# Nanobody substitutions against a blue copper domain protein

The target is a blue (type 1) copper domain-containing protein from Pseudomonadota.

Target sequence: MVKEQKDWGIAGDAKAVRRTITLRMTDDMRFAPNHIEVREGDTVRLRAENRGKVLHEIVIGTKAELDAHAEMMKKHPGMEHDEPYMAHVAAGKTGDIVWHFNRAGSFDFACLIAGHYQAGMTGTITVLPRTK

Starting nanobody, numbered sequentially: QVQLQESGGGLVQAGGSLRLSCAASGTTFRIPIMGWYRQAPGKEREFVAAINRSGKTNYADSVKGRFTISRDNAKNTVYLQMNSLKPEDTAVYYCAVIAIDSSTGAFYDYWGQGTQVTVSS

In silico complex, binder last:
């Protein structure tokens, strides 16, 4: 499988995971926590727990990428795709993204299901520069 | 700038089969998902089926079990195998793709011009 480098990192190997961060998703269209901090070079398991009764998702990206993706989802709700930086999570279930944060900066995550994104179902990621 | 060319439509008897094809050309945009819509006279365009690059599919309830979508990633071509056709399947079938400009992150949809499928009773 060829991994694609994104502005916010690259798909990670499960064997390299050193940290799991759990994010709760709820039917009031929120993530908890809605801000996470990682270090450049970390391979992290983001574990999304859907504690609601409707479908939710988590998608990592930049604000611009998430906005563009969300607009296309409104236009084509049946044309969902899968990428290593996203997970769809059924009610009461969990889903994982294994991600290697090899670019420092500020990035975002969101649920891009129509209505959910517009209701503010978003969060932020700070990738701190590697320390010596 | 993706261009889509559909083929395979035509006239068929109820219970028959057709296979639609749609080839994407023109640019090196990523095409994470390809699909089909249809529009019968006097009706709104409706979703039929979609397939992503890994082969995961989604179907409208009205076609589940009768239609099969597939894609050839090397050819950027999507297919719709339509079996057990009914008169209510009569429509213009449109190929649609969602493409991503990897340099800007912009998302675009592209549409074919449509191919007529007519199912006679």
């Amino acid at each position: 499988m060829v991994k694609e480098q994104k502005d916010w990192g690259i798909a990670g190997d499960a064997k390299a995971v050193r940290r799991t961060i759990t994010l709760r998703m709820t039917d009031d269209m929120r993530f908890a926590p809605n801000h996470i901090e990682v270090r450049e070079g970390d391979t992290v398991r983001l574990r999304a727990e859907n504690r609601g009764k409707v479908l939710h998702e988590i998608v990592i990206g930049t604000k611009a990428e998430l906005d563009a993706h969300a607009e296309m989802m409104k236009k084509h709700p049946g044309m969902e795709h899968d990428e290593p930086y996203m997970a769809h999570v059924a009610a009461g279930k969990t889903g994982d993204i294994v991600w290697h944060f090899n670019r420092a900066g500020s990035f975002d995550f969101a649920c891009l299901i129509a209505g959910h994104y517009q209701a503010g179902m978003t969060g932020t990621i700070t990738v701190l520069p590697r320390t010596k | 700038q993706v261009q889509l060319q559909e083929s395979g439509g035509g006239l068929v008897q109820a219970g028959g089969s057709l296979r639609l094809s749609c080839a994407a050309s023109g640019t090196t945009f990523r095409i994470p998902i390809m699909g089909w819509y249809r529009q019968a006279p006097g009706k709104e365009r409706e979703f039929v089926a979609a397939i992503n690059r890994s082969g995961k599919t989604n179907y409208a309830d009205s076609v589940k079990g009768r239609f099969t979508i597939s894609r050839d990633n090397a050819k950027n071509t999507v297919y719709l195998q339509m079996n057990s056709l009914k008169p209510e399947d009569t429509a213009v079938y449109y190929c649609a793709v969602i493409a991503i400009d990897s340099s800007t992150g912009a998302f675009y949809d592209y549409w074919g011009q449509g191919t007529q499928v007519t199912v006679s009773s």

All structures and binding outcomes here are computed predictions, not experimental measurements.

## R30S, K56S and N58Q

The R30S/K56S/N58Q variant is predicted to lose affinity, so the starting design remains the running best. In that design, CDR1 Arg30 forms salt bridges with target Glu4 and Glu83, while in CDR2, Asn58 hydrogen-bonds to the target's Gly78 backbone and Lys56 grazes target Asp82. The variant has no reliable pose. Removing two positive charges near acidic residues may contribute to the loss.

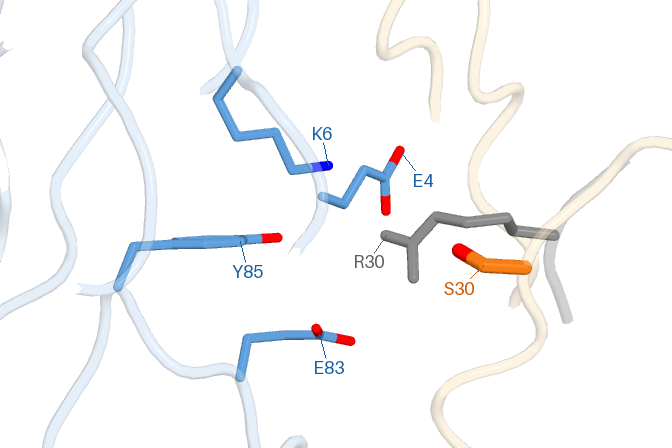
R30S beside target Glu4, Lys6 and Glu83, with the old side chain gray, the new one orange and target residues blue. Here and below, any dashes link polar atoms that lie close in one sampled model; the text counts only contacts that most of the models share.

## F107H and D109Y

The binder with F107H and D109Y should bind far less avidly than the running best. Both positions lie in CDR3: Phe107 packs against the target's helical Ala68, His69 and Met72, and Asp109 pairs with target Lys75 and hydrogen-bonds to His76. The model cannot place the variant with confidence. Histidine is more polar than phenylalanine, and tyrosine cannot supply the salt bridge, so either may be responsible.

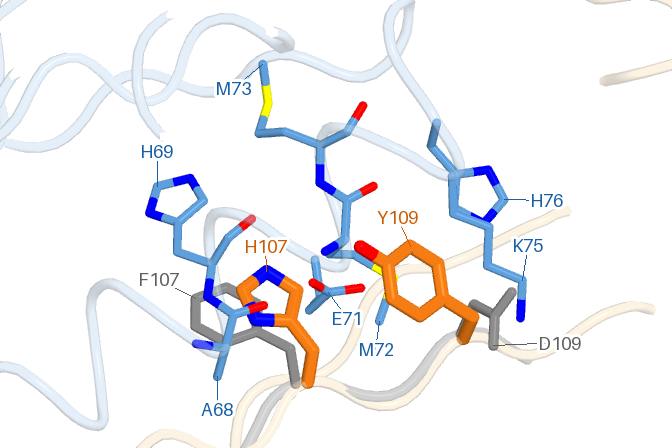
F107H and D109Y, laid onto the earlier pose, near target His69, Met72, Lys75 and His76.

## K56H, A96I and I98V

Introduce K56H, A96I and I98V and the prediction is a decline in binding. In CDR3, the larger Ile96 packs on target His76 and Met79, but Val98 gives up both of those residues and keeps only Met72. The binder's framework Tyr37 also stops packing on target His76, and its His56 makes no lasting contact. Moving bulk from position 98 to 96 appears to be a poor trade, though neither change is isolated.

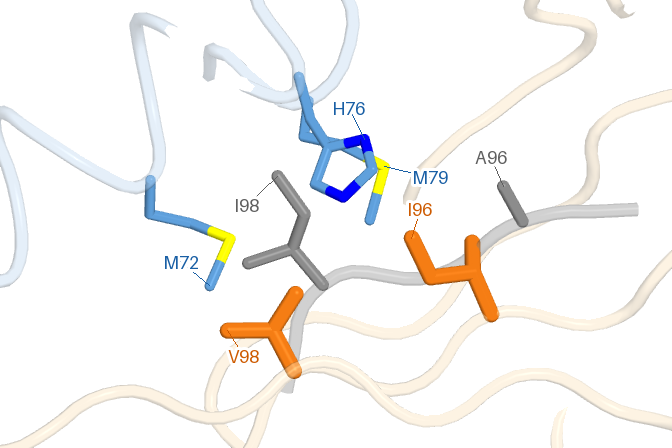
I98V and A96I beside target Met72, His76 and Met79.

## A50W and I98T

Between the running best and the A50W/I98T variant, the running best is predicted to bind far better. Its CDR2 Ala50 sits against target Met79, and its Ile98 covers target Met72, His76 and Met79. The variant has no dependable pose. Tryptophan may be too large for the space alanine fills, but threonine changes the same nonpolar patch, so the cause is unresolved.

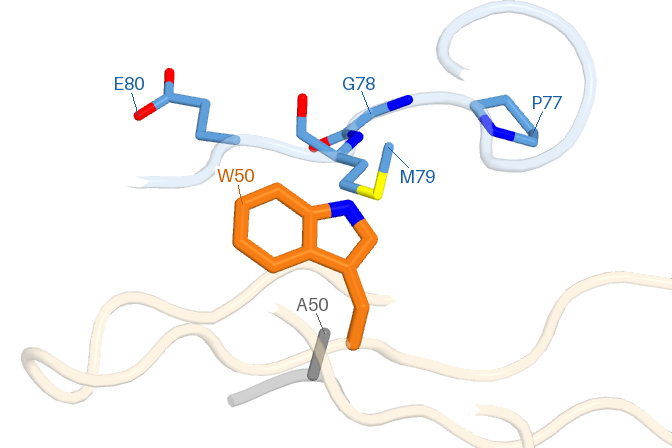
A50W beside target Pro77, Gly78, Met79 and Glu80.

## R30N, N52H and N58L

With R30N, N52H and N58L engineered in, the target is expected to find this binder a much looser partner. Asn30 lacks the charge that pairs with target Glu4 and Glu83, and the Leu58 side chain cannot hydrogen-bond to target Gly78. His52 puts a ring where CDR2 Asn52 packs on target His81. With no trustworthy pose, these effects cannot be separated.

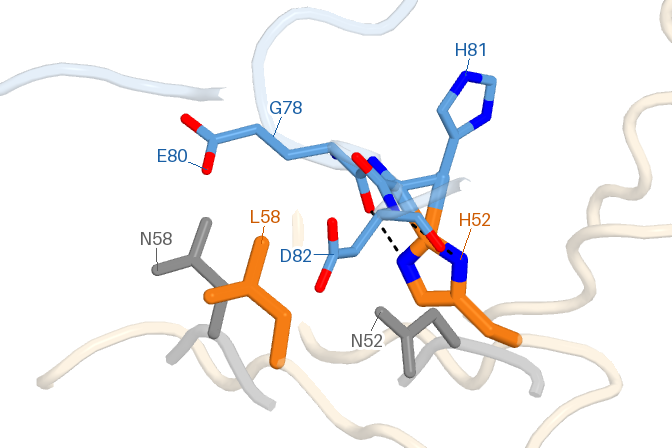
N52H and N58L near target Gly78, Glu80, His81 and Asp82.

## N58K, A106G and D109E

Carrying N58K, A106G and D109E, the binder is predicted to be far weaker than the running best, and its placement is uncertain. Lys58 replaces the short amide that bonds to target Gly78. Glu109 keeps the charge facing target Lys75 but lengthens the side chain. Ala106 has no stable target contact, although glycine there could loosen CDR3.

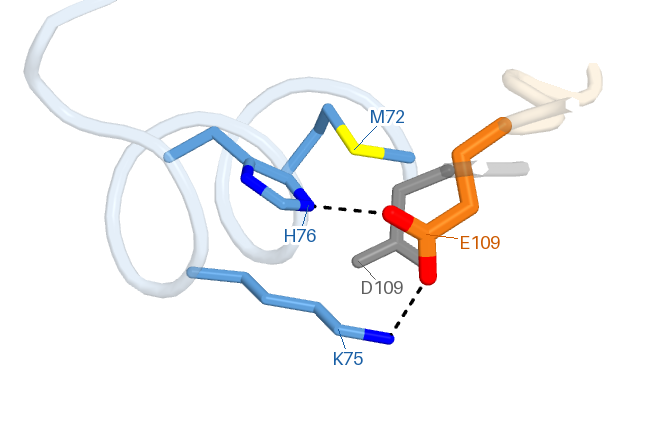
D109E beside target Met72, Lys75 and His76.

## R30G and N58D

The R30G/N58D variant is predicted to lose much of its affinity, and no convincing pose emerges. Glycine removes the side chain that bridges target Glu4 and Glu83. Aspartate matches Asn58 in size but cannot donate a hydrogen bond, which may matter at the target's Gly78 backbone. Both substitutions also make the binder more negative against an acidic surface.

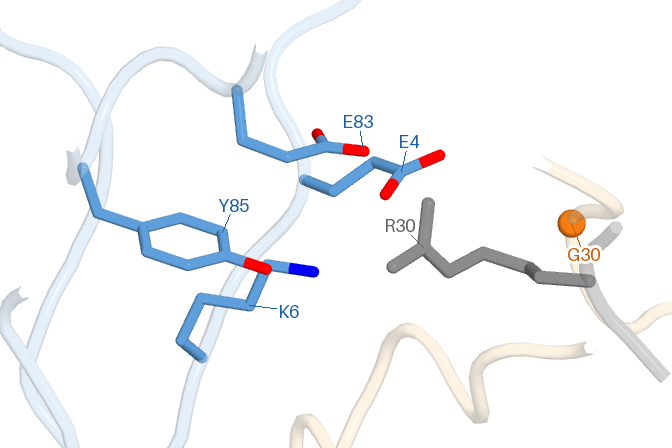
R30G near target Glu4, Lys6, Glu83 and Tyr85.

## F107L

The binder with F107L should bind more avidly, and it becomes the running best. Phe107 touches target Ala68, His69 and Met72, whereas Leu107 packs only on His69 in this model, and the binder's Asn52 loses its packing on target His81. The contacts do not explain the gain. A smaller nonpolar side chain may simply fit more easily against the helix.

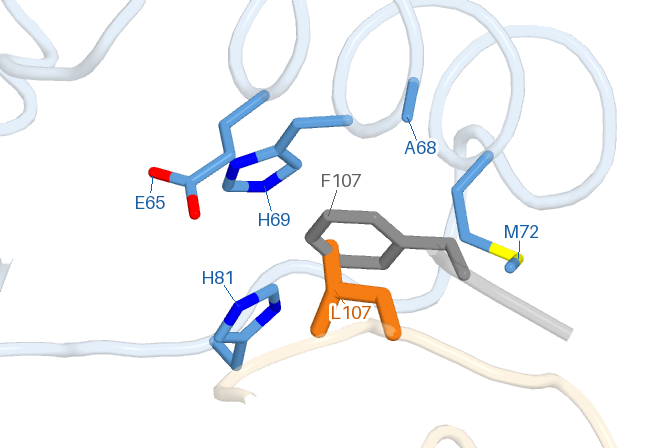
F107L among target Glu65, Ala68, His69, Met72 and His81.

## T28G and S102R

Add T28G and S102R and the model predicts an improvement in binding, so both are carried forward with Leu107. CDR3 Ser102 only brushes target Glu4, but the long, positive Arg102 forms a salt bridge with it. CDR1 position 28 has no steady contact before or after. The new bridge is the likelier cause, though an effect of glycine on the loop cannot be excluded.

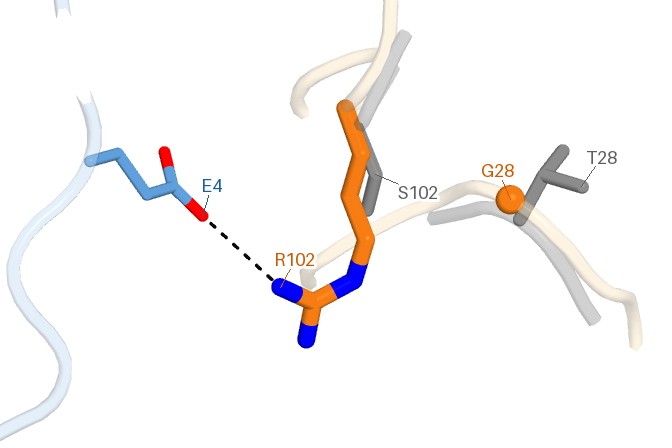
S102R and T28G, with target Glu4.

## R30H, R102K and Y108N

Of the running best and the R30H/R102K/Y108N variant, the better predicted binder is the running best. His30 hydrogen-bonds to target Glu4 but loses arginine's salt bridges to Glu4 and Glu83. Lys102, though still positive, hardly reaches target Glu4. CDR3 position 108 only skims target Met72 with either side chain. This acidic patch seems to favor arginine's reach and broad charged tip.

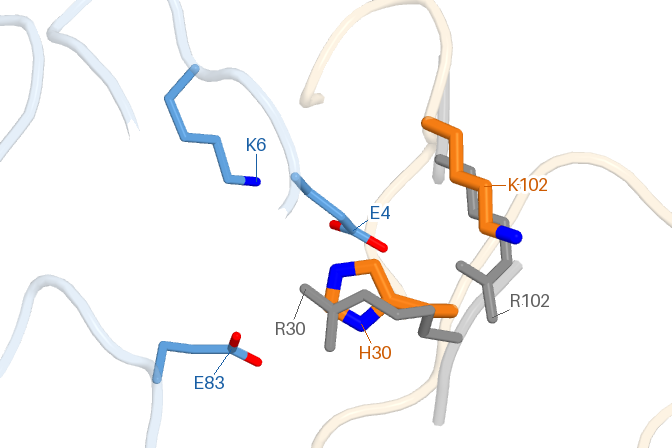
R30H and R102K beside target Glu4, Lys6 and Glu83.

## N58Q and I98T

If N58Q and I98T are built in, the target should find the binder a far looser partner. Gln58 lengthens the amide that bonds to target Gly78, while Thr98 shrinks the nonpolar surface facing target Met72, His76 and Met79. The model finds no reliable pose, perhaps because two neighboring parts of the interface change at once.

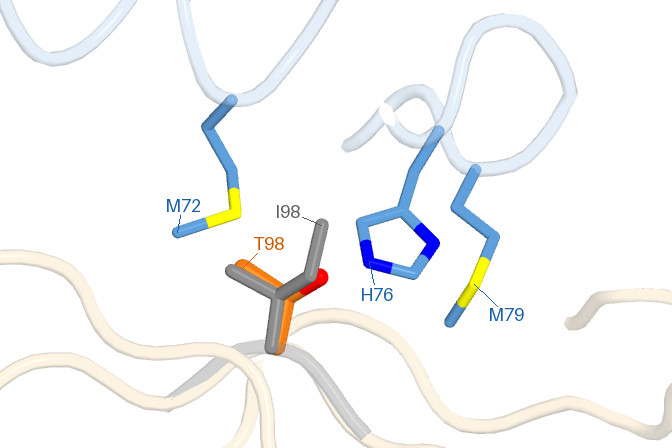
I98T, laid onto the earlier pose, beside target Met72, His76 and Met79.

## N58Q

Carrying N58Q alone, the binder is predicted to be weaker than the running best. Gln58 loses the backbone hydrogen bond and only grazes target Gly78. The amide is the same, so the extra methylene probably misplaces it. The decline is smaller than with N58Q and I98T together, suggesting that Thr98 adds to the loss in that pairing.

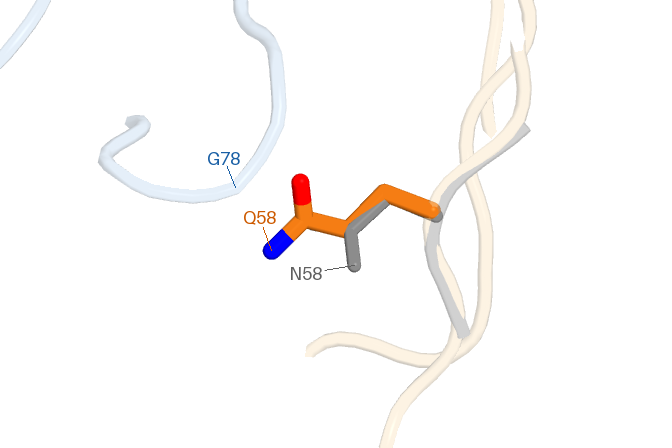
N58Q beside target Gly78.

## A50V and D109Q

The A50V/D109Q variant is expected to lose affinity heavily, and its pose is unresolved. Valine adds branched bulk where Ala50 meets target Met79. Glutamine could still hydrogen-bond to target His76, but lacks the charge for Asp109's salt bridge to target Lys75. Crowding, lost charge or both may account for the result.

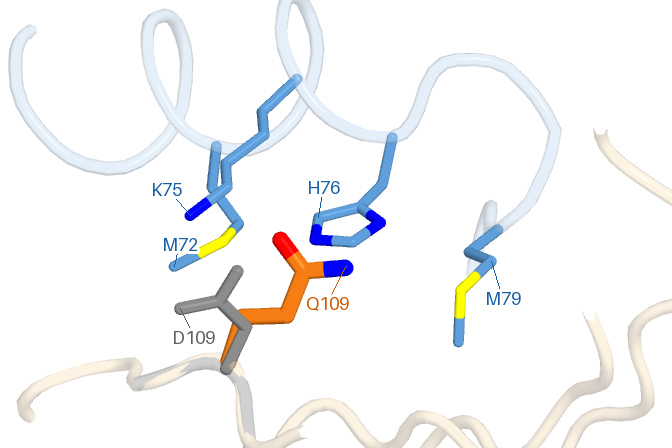
D109Q, laid onto the earlier pose, near target Met72, Lys75, His76 and Met79.

## R30E, I100V and L107H

The binder with R30E, I100V and L107H should bind much less avidly than the running best. Glu30 pairs with target Lys6 but loses both of arginine's salt bridges and sits near the like charge of target Glu4. CDR3 Val100 gives up packing on target Glu83 and only brushes Glu65, and the binder's Asn52 loses a hydrogen bond to target Asp82.

His107 extends leucine's contacts with target His69 and Met72 to Glu65 and Ala68, and the binder's Arg53 takes over the bridges to target Glu4 and Glu83. These gains do not compensate, and the charge reversal is one plausible reason.

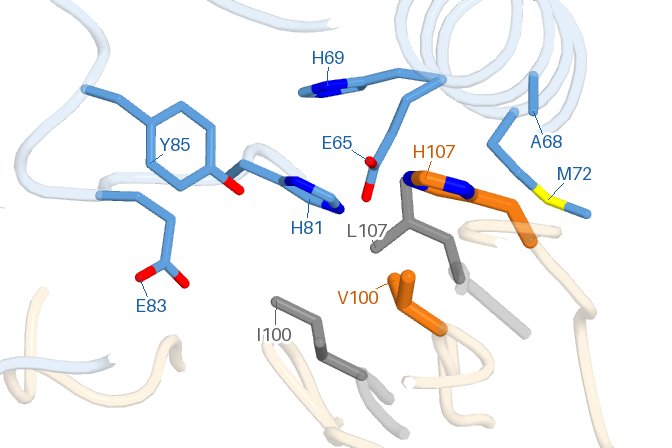
L107H and I100V among target Glu65, Ala68, His69, Met72 and Glu83.

## I33S, I98T and D109E

Introduce I33S, I98T and D109E and the prediction is an improvement in binding, making this the running best. CDR1 Ser33 keeps target Met79 but releases Glu80 and His81. Thr98 gives up target His76, still packs on Met72 and Met79, and adds a hydrogen bond to His81. Glu109 preserves the salt bridge to target Lys75 and the hydrogen bond to His76.

In CDR2, Lys56 gains a salt bridge to target Glu80, and Ser54 replaces Asn52 as the hydrogen-bond partner of target Asp82, with Asn52 now packing there. The binder's Tyr37 loses its packing on target Met79. The smaller Ser33 may let the target loop settle differently. I98T and D109E both appear in earlier losing variants, so their value probably depends on the accompanying substitutions.

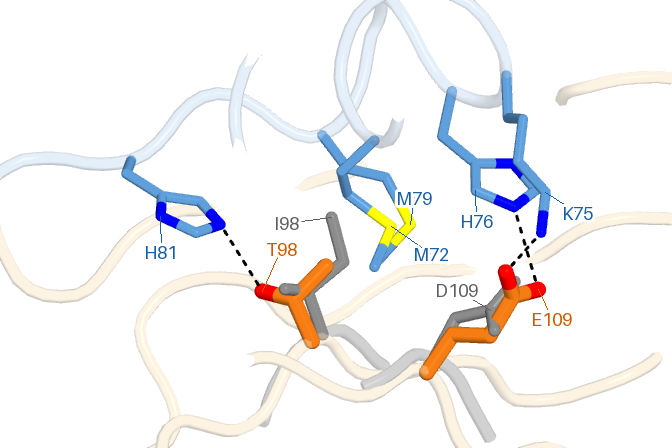
D109E and I98T beside target Met72, Lys75, His76, Met79 and His81.

## The overall best design

The best design carries T28G, I33S, I98T, S102R, F107L and D109E. It is predicted to bind far better than the starting nanobody, with a confidently modelled interface.

Final sequence: QVQLQESGGGLVQAGGSLRLSCAASGTGFRIPSMGWYRQAPGKEREFVAAINRSGKTNYADSVKGRFTISRDNAKNTVYLQMNSLKPEDTAVYYCAVTAIDRSTGALYEYWGQGTQVTVSS

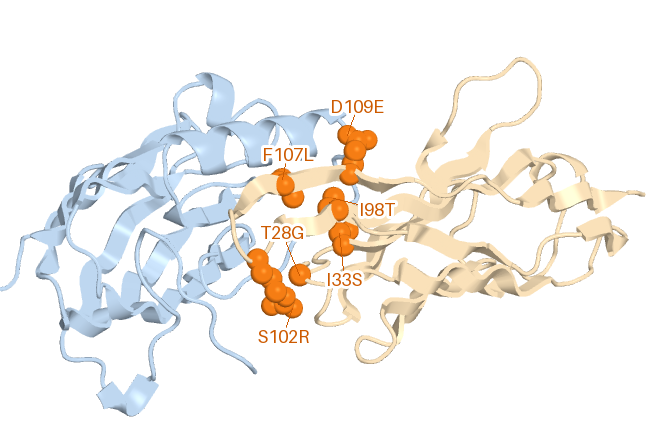
The final complex, with the target pale blue, the binder pale orange and side chains that differ from the start as orange spheres.

## What this target wants

The predictions favor arginines at binder positions 30 and 102, facing target Glu4 and, for Arg30, Glu83. They also favor an acid at 109 for target Lys75 and His76, asparagine at 58 for the target's Gly78 backbone, and leucine over phenylalanine at 107 against the helix.

Around target Met79, the favored binder side chains are small: Ala50, Ala96 and, as a combination with Glu109, Ser33 and Thr98. The binder's Tyr37 and Trp111 hold target His76, Phe47 covers target Gly78, and Ser54 and Lys56 engage target Asp82 and Glu80.

The predictions argue against lengthening Asn58. Less certainly, since these changes occur only in combinations, they argue against replacing Arg30, enlarging Ala50, placing histidine at 107 or removing the charge at 109.